# Fitting a Minibinder to a Pontibacter Porin

A tyrosine sits on one strand of our target, a porin family protein from Pontibacter, offering both a flat ring and a hydroxyl group. Facing it is a helical minibinder of 90 residues.

Target sequence: MKKVLLVLLLGVLTGSAQAQDPVKLPPALGVKGGVNYSRFAFTPDVDQQLLLGYTGGLVFKHFSTPNIGIQVELNYVQGGWKAIQNQDSSYTRSLDYIELPFLTHVALGDRNTRFILNLGPYVSYQLRDNGTDAPAGETPTGYQYKSIDNEFVYGLGFGIGMMQKTAMGTLQLEGRFTHGLRDVFSREIDLTSSKSQNISVTLSYLLSFGAGKGQE

Starting binder: DDDDDEEEDEEALEEFEELLEELLEEAEEDDDDDDEDEIYIIILFAGNYALRYVLAKVKNEKIAIAAIFAYAVFLAKIEKLQEEKEEEKQ

This is the structural model for those sequences.
Amino acid sequence: MKKVLLVLLLGVLTGSAQAQDPVKLPPALGVKGGVNYSRFAFTPDVDQQLLLGYTGGLVFKHFSTPNIGIQVELNYVQGGWKAIQNQDSSYTRSLDYIELPFLTHVALGDRNTRFILNLGPYVSYQLRDNGTDAPAGETPTGYQYKSIDNEFVYGLGFGIGMMQKTAMGTLQLEGRFTHGLRDVFSREIDLTSSKSQNISVTLSYLLSFGAGKGQE
Amino acid sequence: DDDDDEEEDEEALEEFEELLEELLEEAEEDDDDDDEDEIYIIILFAGNYALRYVLAKVKNEKIAIAAIFAYAVFLAKIEKLQEEKEEEKQ
């Protein structure tokens, strides 16, 4: 595989006698969907289970070279946490976000099947907060019942996966870890950190514009 | 001969690594608690833009991979710096 990749890259780069820079490939646009497992890194720590949610959105890719580009997305992400109170009781706080990742995209492999890596920052804004109320609890004393203080957050994303070109477009399967760098709750003596952590598994379907559109 | 391209690629990598160190130093020197998030957002996006610029420019695969690792190390250092600053506030 490594030699095949190297030969293909050399063939493309050296076989084009006039190519000082690669021709800019047309952009690709598509949709993605999948599952998201979320928790929050609280200080002090909270006993938690991962909260299962769904994620989906739009994916835009723009290549600077055959292997390097940017992947920009606009996602709806269901996150939050599930705090364990006792064996039969838990508190679920669901937070829905609009997320805008700006990821450096690397694709390595042969023409049709490539390993992918995505790495970079994201920004996000909370759109919904579904699990705010403790039912019947007249004195919400835990910080997990507070209103969210910071609806705008940002963080880091890292993903690995595979892409497969087909006659009908490109399929992309990715596992991604995201880690928030901004607390969702204001820092207090009783709560000094509240940053999201997510693992998602998604499938994307992408179409390149201009390829085979009869402009030839 | 492609030896000139490799020297240019190594120089581009060194410039990128210096830029990342400068960005990290700016985050370390920022003492304005109210602007803490703003500096982190700025350096994260600036570093990522610089990564894409250097990756688009270099032709050597090993140097391109080194640039990706340099950015990943930069991200880890930012997270560590943020943790250290939060501990100092206690």
């Amino acid at each position: 595989m490594k030699k095949v990749l190297l030969v293909l890259l050399l063939g493309v780069l050296t076989g084009s006698a006039q190519a000082q820079d690669p021709v800019k490939l047309p952009p690709a646009l598509g949709v993605k969907g999948g599952v998201n497992y979320s928790r929050f890194a609280f200080t002090p720590d909270v006993d938690q289970q991962l909260l299962l949610g769904y994620t989906g959105g739009l994916v835009f890719k723009h290549f600077s070279t055959p292997n390097i580009g940017i992947q920009v997305e606009l996602n709806y992400v269901q996150g939050g946490w599930k705090a364990i109170q006792n064996q039969d009781s838990s508190y679920t706080r669901s937070l829905d976000y609009i997320e805008l990742p700006f990821l450096t995209h690397v694709a390595l492999g042969d023409r049709n099947t490539r390993f992918i890596l995505n790495l970079g920052p994201y920004v996000s804004y909370q759109l919904r907060d579904n699990g705010t109320d403790a039912p019947a609890g007249e004195t919400p004393t835990g910080y997990q019942y507070k209103s969210i203080d910071n609806e705008f957050v940002y963080g880091l994303g890292f993903g690995i996966g595979m892409m497969q070109k087909t006659a009908m477009g490109t399929l992309q399967l990715e596992g991604r870890f995201t880690h928030g760098l901004r607390d969702v709750f204001s820092r207090e003596i009783d709560l000094t950190s509240s940053k999201s952590q997510n693992i998602s598994v998604t499938l994307s379907y992408l179409l390149s514009f201009g390829a085979g559109k009869g402009q030839e | 001969d492609d030896d000139d391209d490799e020297e240019e690629d190594e120089e581009a990598l060194e410039e990128f690594e210096e830029l990342l160190e400068e960005l990290l130093e700016e985050a370390e020197e920022d003492d304005d608690d109210d602007d803490e998030d703003e500096i982190y957002i700025i350096i994260l996006f600036a570093g990522n833009y610089a990564l894409r610029y250097v990756l688009a420019k270099v032709k050597n695969e090993k140097i391109a991979i080194a640039a990706i690792f340099a950015y990943a190390v930069f991200l880890a250092k930012i997270e560590k710096l943020q943790e250290e600053k939060e501990e100092e506030k206690q």

The binder's second and third helices lie against the target's largely hydrophobic strands and reach a charged loop. Each variant adds one mutation to the running best. All structures and binding outcomes here are computed, not measured.

## 1. I41->V

Does the I41->V variant bind the target less well than the starting design?

Prediction: Yes, less well.

On helix 2, binder I41 rests against target F152 and Y154. Valine is only one carbon smaller, yet the variant cannot be placed on the target with confidence. That carbon may be needed to reach the rings. We keep isoleucine.

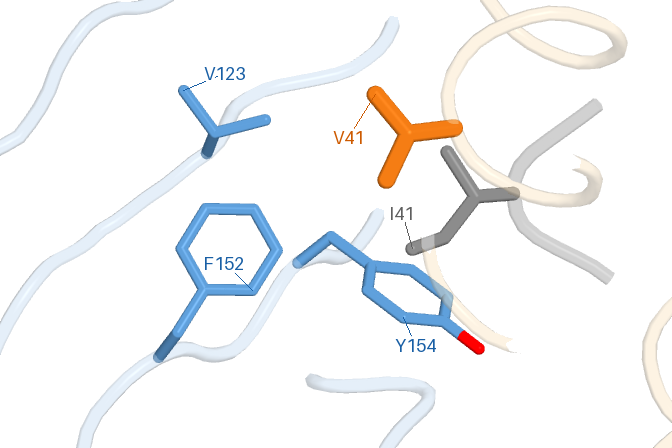
I41->V beside target V123, F152 and Y154, with the old side chain gray, the new one orange and target residues blue. Here and below, any dashes link polar atoms that lie close in one sampled model; the discussion ignores those that don't recur across predictions.

## 2. D37->N

Suppose we swap in D37->N. Would that be an upgrade for binding?

Prediction: No, a large downgrade.

Binder D37, on helix 2, hydrogen bonds to target Y154 and forms a salt bridge with target R182. Asparagine has nearly the same shape but no charge, and with it no reliable binding position emerges. We can infer that the charge matters.

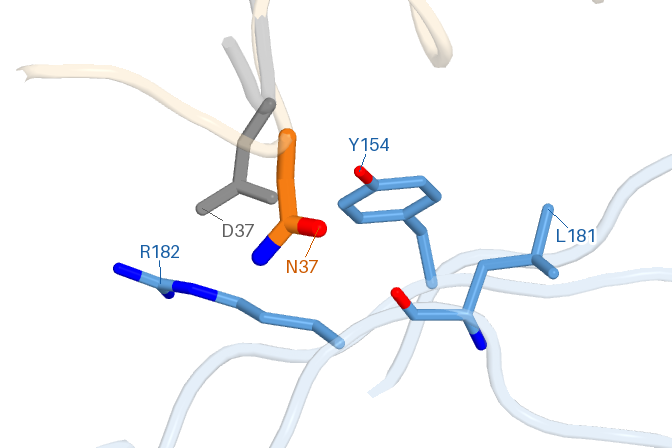
D37->N laid onto the earlier design's pose, with target Y154, L181 and R182.

## 3. A64->Q

Think about A64->Q for the binder. Is it worth it?

Prediction: Probably, yes. A large gain in binding is expected.

Neither alanine nor glutamine at this helix 3 position touches the target steadily, so the contacts do not explain the gain. An indirect effect on the binder's fold is conceivable, but only a guess. Q64 joins the running best.

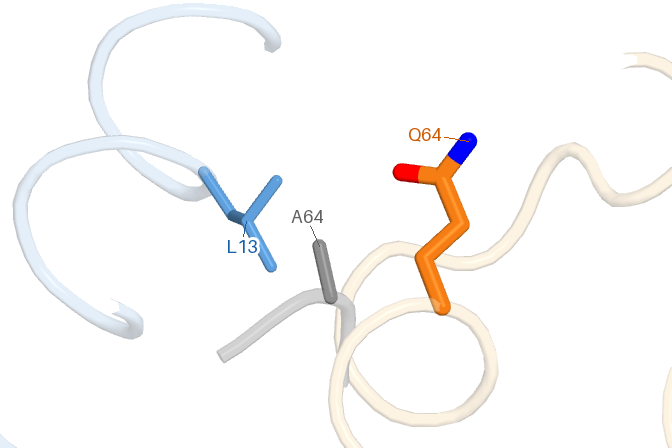
A64->Q, shown with target L13.

## 4. D37->S

Does D37->S weaken binding?

Prediction: Yes, it does, severely.

Serine still touches target Y154, but aspartate's hydrogen bond to that residue and its salt bridge to target R182 are gone, and the binder shifts. Since neutral asparagine also fares badly, polarity alone seems insufficient beside this arginine.

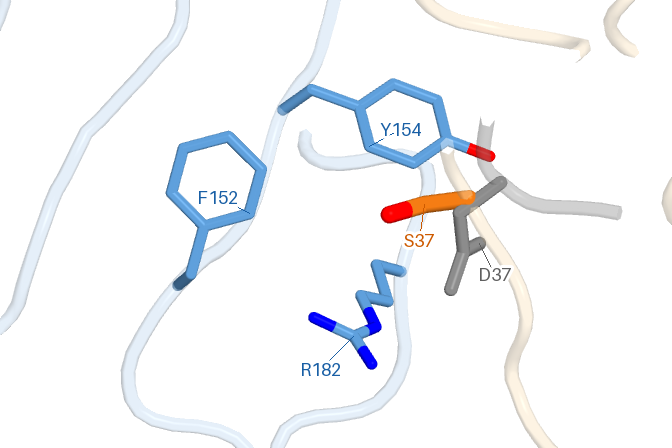
D37->S with target F152, Y154 and R182.

## 5. Y40->E

Does the Y40->E variant bind less well than the running best?

Prediction: Yes, less well.

Binder Y40, on helix 2, leans against target Y154. Glutamate keeps that contact and even adds a hydrogen bond, while binder Q82 loses the one it makes to the same tyrosine in the running best. Exchanging hydrogen bonds apparently does not repay the loss of a broad ring.

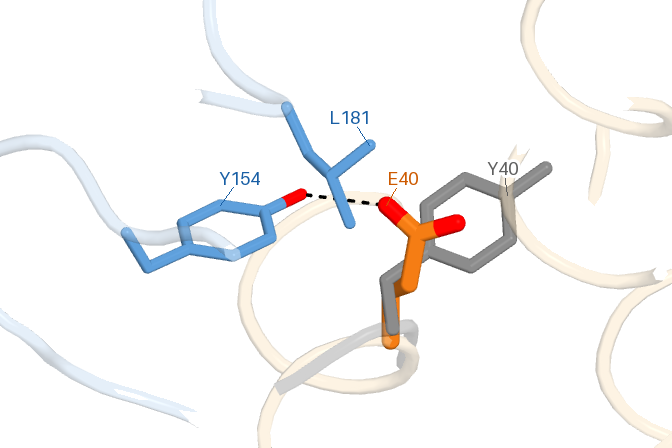
Y40->E with target Y154 and L181, the old binder laid onto the new pose.

## 6. Y40->L

Suppose we try Y40->L instead. Is that an upgrade for binding?

Prediction: No, a steep downgrade.

Leucine also reaches target Y154, but the binder moves. Binder L44 loses touch with target Y154, binder E79 leaves target L181, and binder Q82 again loses its hydrogen bond to the tyrosine. With both charged and aliphatic replacements falling short, the shape of Y40 probably helps seat both helices.

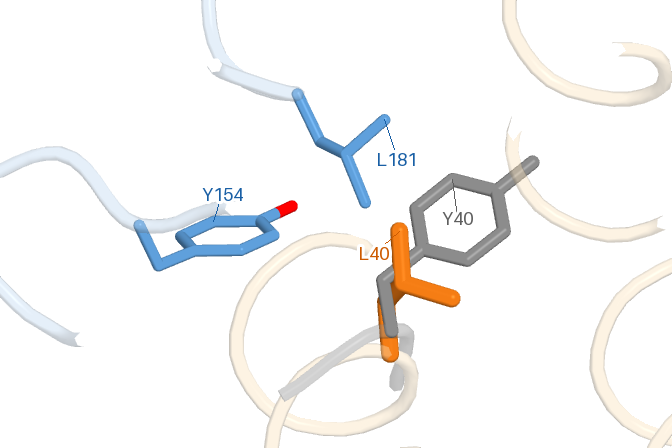
Y40->L with target Y154 and L181, the old binder superposed on the new pose.

## 7. F45->N

What about F45->N? Is it worth making?

Prediction: Probably not; binding is expected to fall sharply.

From helix 2, binder F45 covers a hydrophobic patch formed by target F102, P121 and V123. Asparagine leaves that patch and touches target L8 instead, while binder L44 loses target Y154. A small amide is presumably a poor cover for so much nonpolar surface.

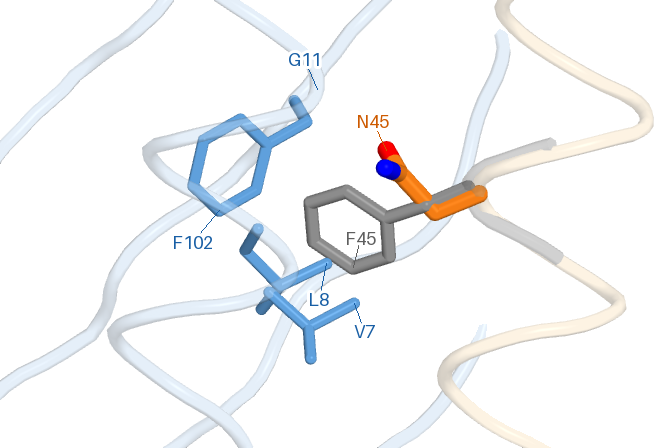
F45->N with target V7, L8, G11 and F102, the old binder laid onto the new pose.

## 8. F45->Q

Does F45->Q, with its longer amide, weaken binding?

Prediction: Yes, by a wide margin.

Glutamine only grazes target F102 and P121 and misses V123. Nearby, binder N48 moves a hydrogen bond from the backbone of target L119 to that of F102. Extra length brings no rescue, which suggests that the patch needs phenylalanine's hydrophobic bulk.

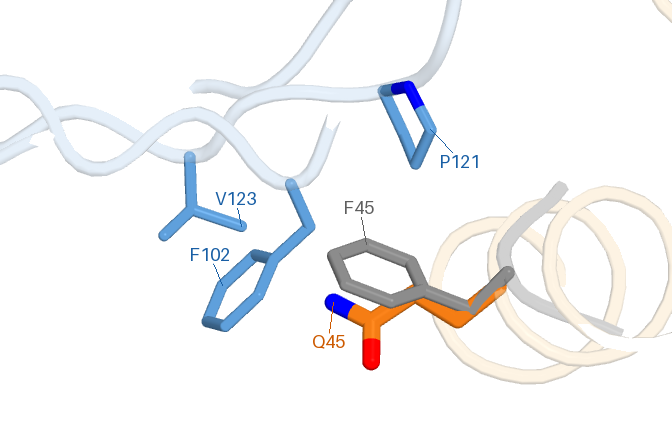
F45->Q with target F102, P121 and V123.

## 9. N48->D

Does the N48->D variant hold the target less well than the running best?

Prediction: Yes, far less well.

Binder N48, on helix 2, touches target P121 and hydrogen bonds to target T104 and the L119 backbone. Aspartate keeps the first two partners but loses the backbone bond. The binder shifts, and its Q82 no longer bonds to target Y154.

Asparagine's side chain can donate hydrogen bonds, whereas charged aspartate only accepts them. That difference, along with the cost of a charge in hydrophobic surroundings, may explain the drop.

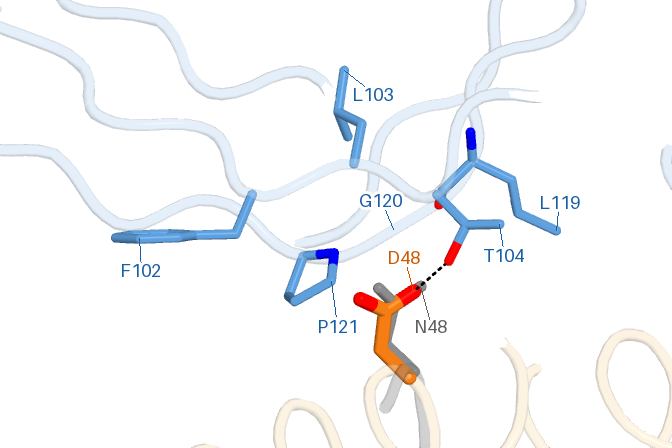
N48->D among target F102, T104, L119 and P121.

## 10. Q64->E

Suppose someone swaps in Q64->E. Would binding get an upgrade?

Prediction: No, a major downgrade.

Binder Q64 has no lasting contact with the target, yet with glutamate the placement of the whole binder becomes uncertain. Again the contacts offer no explanation, although another negative charge might unsettle an already acidic protein. The running best still carries only A64->Q.

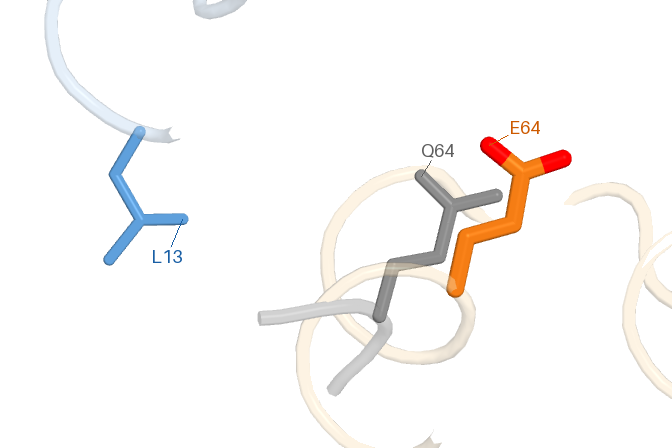
Q64->E, shown with target L13.

## 11. Q82->Y

Consider Q82->Y. Is it worth it?

Prediction: Probably, yes. Binding is expected to improve.

Binder Q82, on helix 3, hydrogen bonds to target Y154 and the L181 backbone. Tyrosine gives up those bonds, stays against L181 and extends to target R182. As the pose adjusts, binder L44 leaves target Y154, and binder E86 moves away from the similarly charged target D183. Broader coverage of the loop, reduced repulsion or both could account for the gain. We carry Y82 forward.

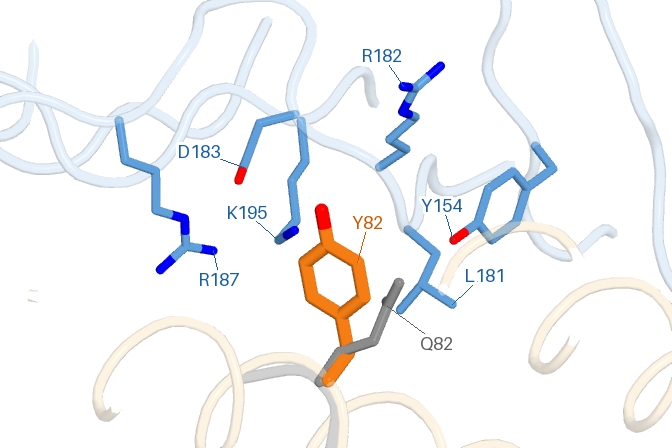
Q82->Y with target Y154, L181, R182 and D183, the old binder laid onto the new pose.

## 12. I41->Y

Does I41->Y weaken binding?

Prediction: Yes, it does.

Tyrosine meets target F152 and Y154 just as isoleucine does, and binder Y82 even gains a hydrogen bond to the backbone of target D183. These contacts do not account for the loss. Since the smaller valine also loses ground, isoleucine may simply fit the space better.

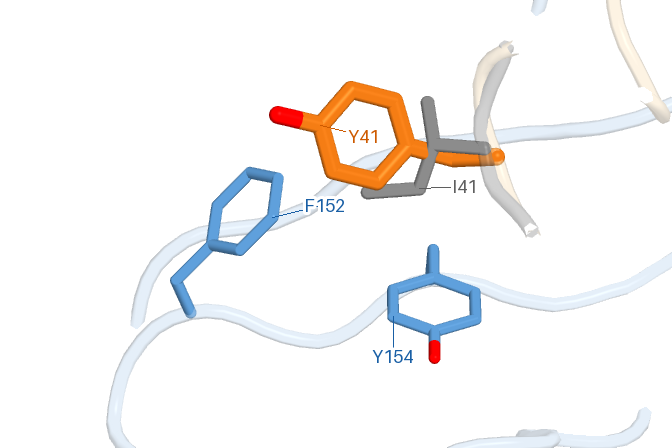
I41->Y with target F152 and Y154, the old binder superposed on the new pose.

## 13. E86->I

Does the E86->I variant bind less well than the running best?

Prediction: Yes, less well.

Near the end of helix 3, binder E86 lies against target R187. So does isoleucine, and binder L44 regains target Y154, so no lost contact explains the result. Glutamate may suit an arginine neighbour better, even without a salt bridge.

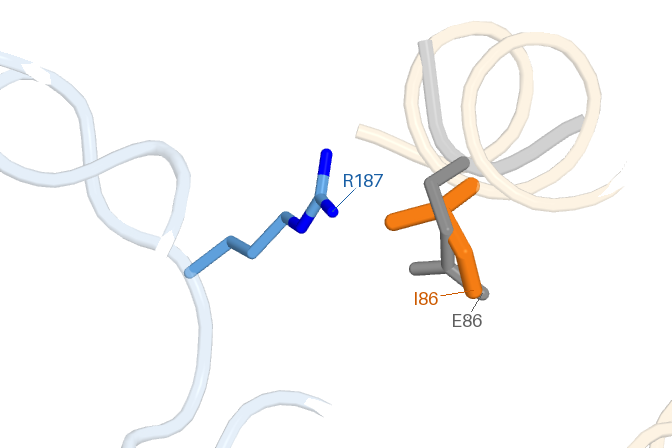
E86->I with target R187, the old binder laid onto the new pose.

## 14. R52->H

Suppose we put in R52->H. Would that be an upgrade for binding?

Prediction: Yes, an upgrade.

Binder R52, on helix 2, rests on target I70 and T104. Histidine instead nestles against target S64, G69 and I70, hydrogen bonding to S64. The backbone of binder N48 gains a hydrogen bond to target T104, and binder A56 reaches target I68. The compact ring plausibly lets the helix settle closer, outweighing the return of binder E86 toward negative target D183. H52 joins the running best.

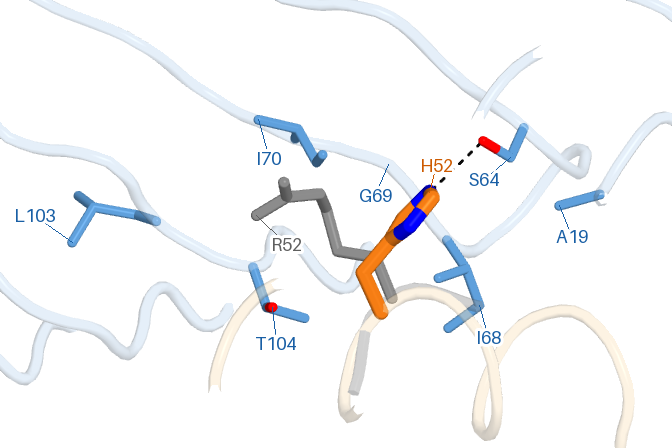
R52->H among target S64, I68, G69, I70 and T104.

## 15. E83->D

How about E83->D? Is that worth doing?

Prediction: Not for binding; little change is expected.

Binder E83, on helix 3, forms salt bridges with target R187 and K195, and aspartate preserves both. Elsewhere, binder D35 pairs with target K2 and binder I42 touches target L5, with no evident benefit. Either length of acid seems to serve, and E83 stays.

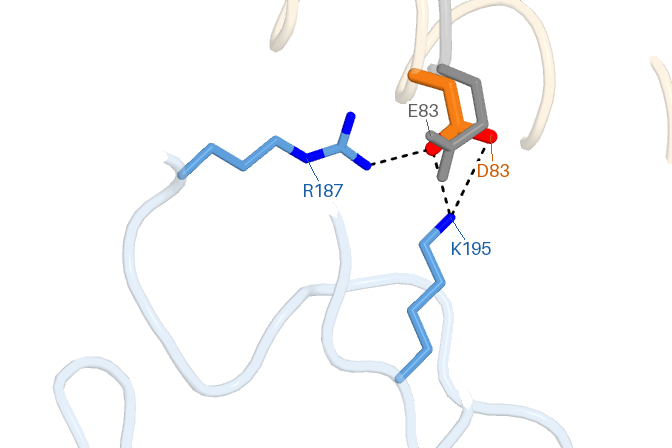
E83->D with target R187 and K195.

## 16. E10->I

Does E10->I weaken binding?

Prediction: No, binding looks unaffected.

Position 10 lies on the binder's first helix, where neither side chain engages the target steadily. That probably explains why even a switch from charged to hydrophobic makes little difference. We keep E10.

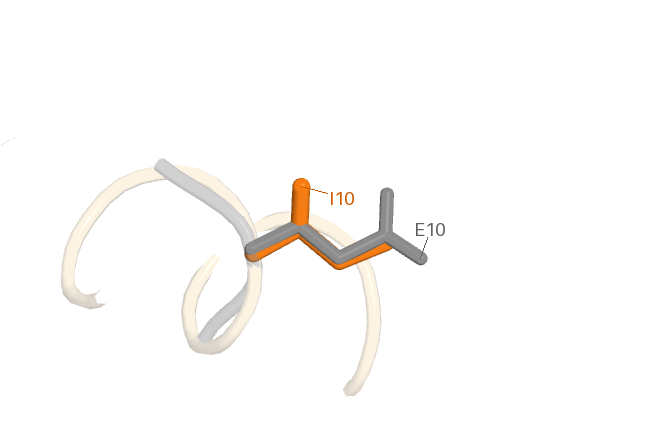
E10->I, with no target residue close enough to draw.

## 17. E7->K

Does the E7->K variant bind less well than the running best?

Prediction: No, about as well.

This mutation reverses a charge on helix 1, but neither glutamate nor lysine has a regular partner on the target. The position seems too remote for its charge to count, and the running best is unchanged.

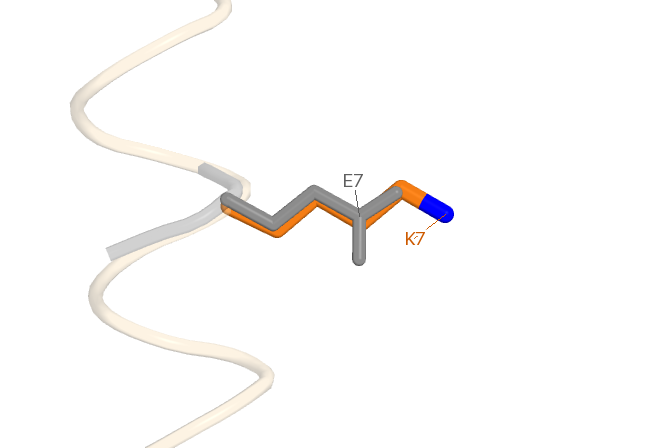
E7->K, the old binder laid onto the new pose, with no target residue near enough to show.

## 18. D4->E

Suppose we swap in D4->E. Is that an upgrade for binding?

Prediction: No, more of a wash.

Near the start of helix 1, the side chain grows by one carbon and keeps its charge. It makes no persistent target contact before or after, so there is presumably little to gain or lose. D4 stays.

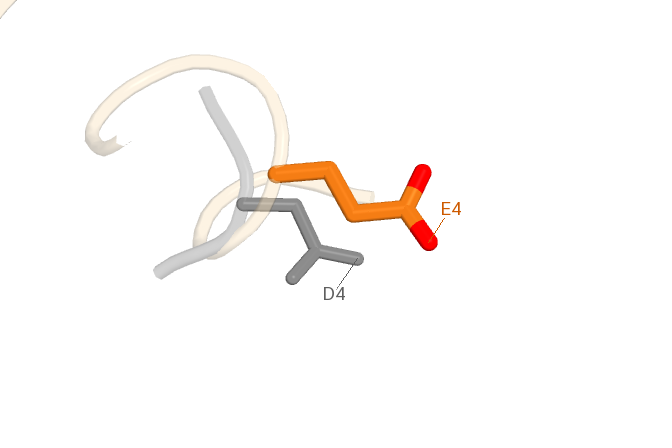
D4->E, with no target residue within drawing range.

## What the predictions favor

The best design combines A64->Q + Q82->Y + R52->H and is predicted to bind far better than the start, through a confidently modelled interface.

Final binder: DDDDDEEEDEEALEEFEELLEELLEEAEEDDDDDDEDEIYIIILFAGNYALHYVLAKVKNEKIQIAAIFAYAVFLAKIEKLYEEKEEEKQ

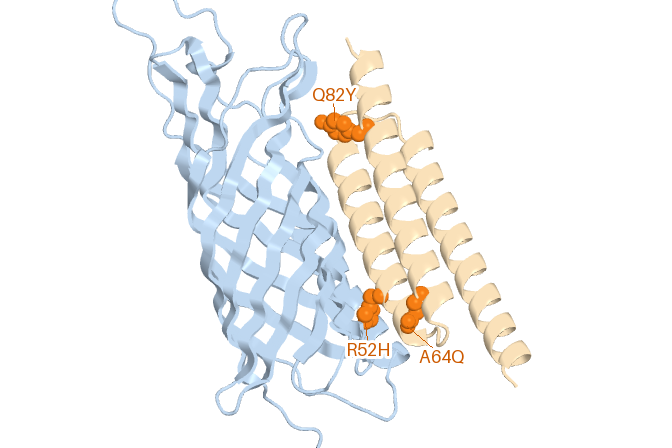
The whole final complex, with the target pale blue, the binder pale orange and side chains that differ from the start as orange spheres.

On helix 2, the predictions favor surrounding target Y154 with an aromatic ring at binder position 40, isoleucine at 41, and aspartate at 37, which also pairs with target R182. They favor phenylalanine at 45 over target F102, P121 and V123, a neutral amide at 48 beside target T104, and histidine at 52 near target S64. Binder L44, L51, L55, Y49, Y71 and L75 add hydrophobic contacts, and binder E79 hydrogen bonds to target H179, though none of these is tested.

On helix 3, they favor tyrosine at 82 against the target's loop, either acid at 83 facing target R187 and K195, and glutamate over isoleucine at 86. Glutamine at 64 is strongly preferred, for reasons the contacts leave open.

The mutations to avoid are those that neutralize binder position 37, remove the ring at 40, resize 41, put a polar amide at 45, or introduce an acid at 48 or 64. Those tried on helix 1 leave predicted binding about where it is.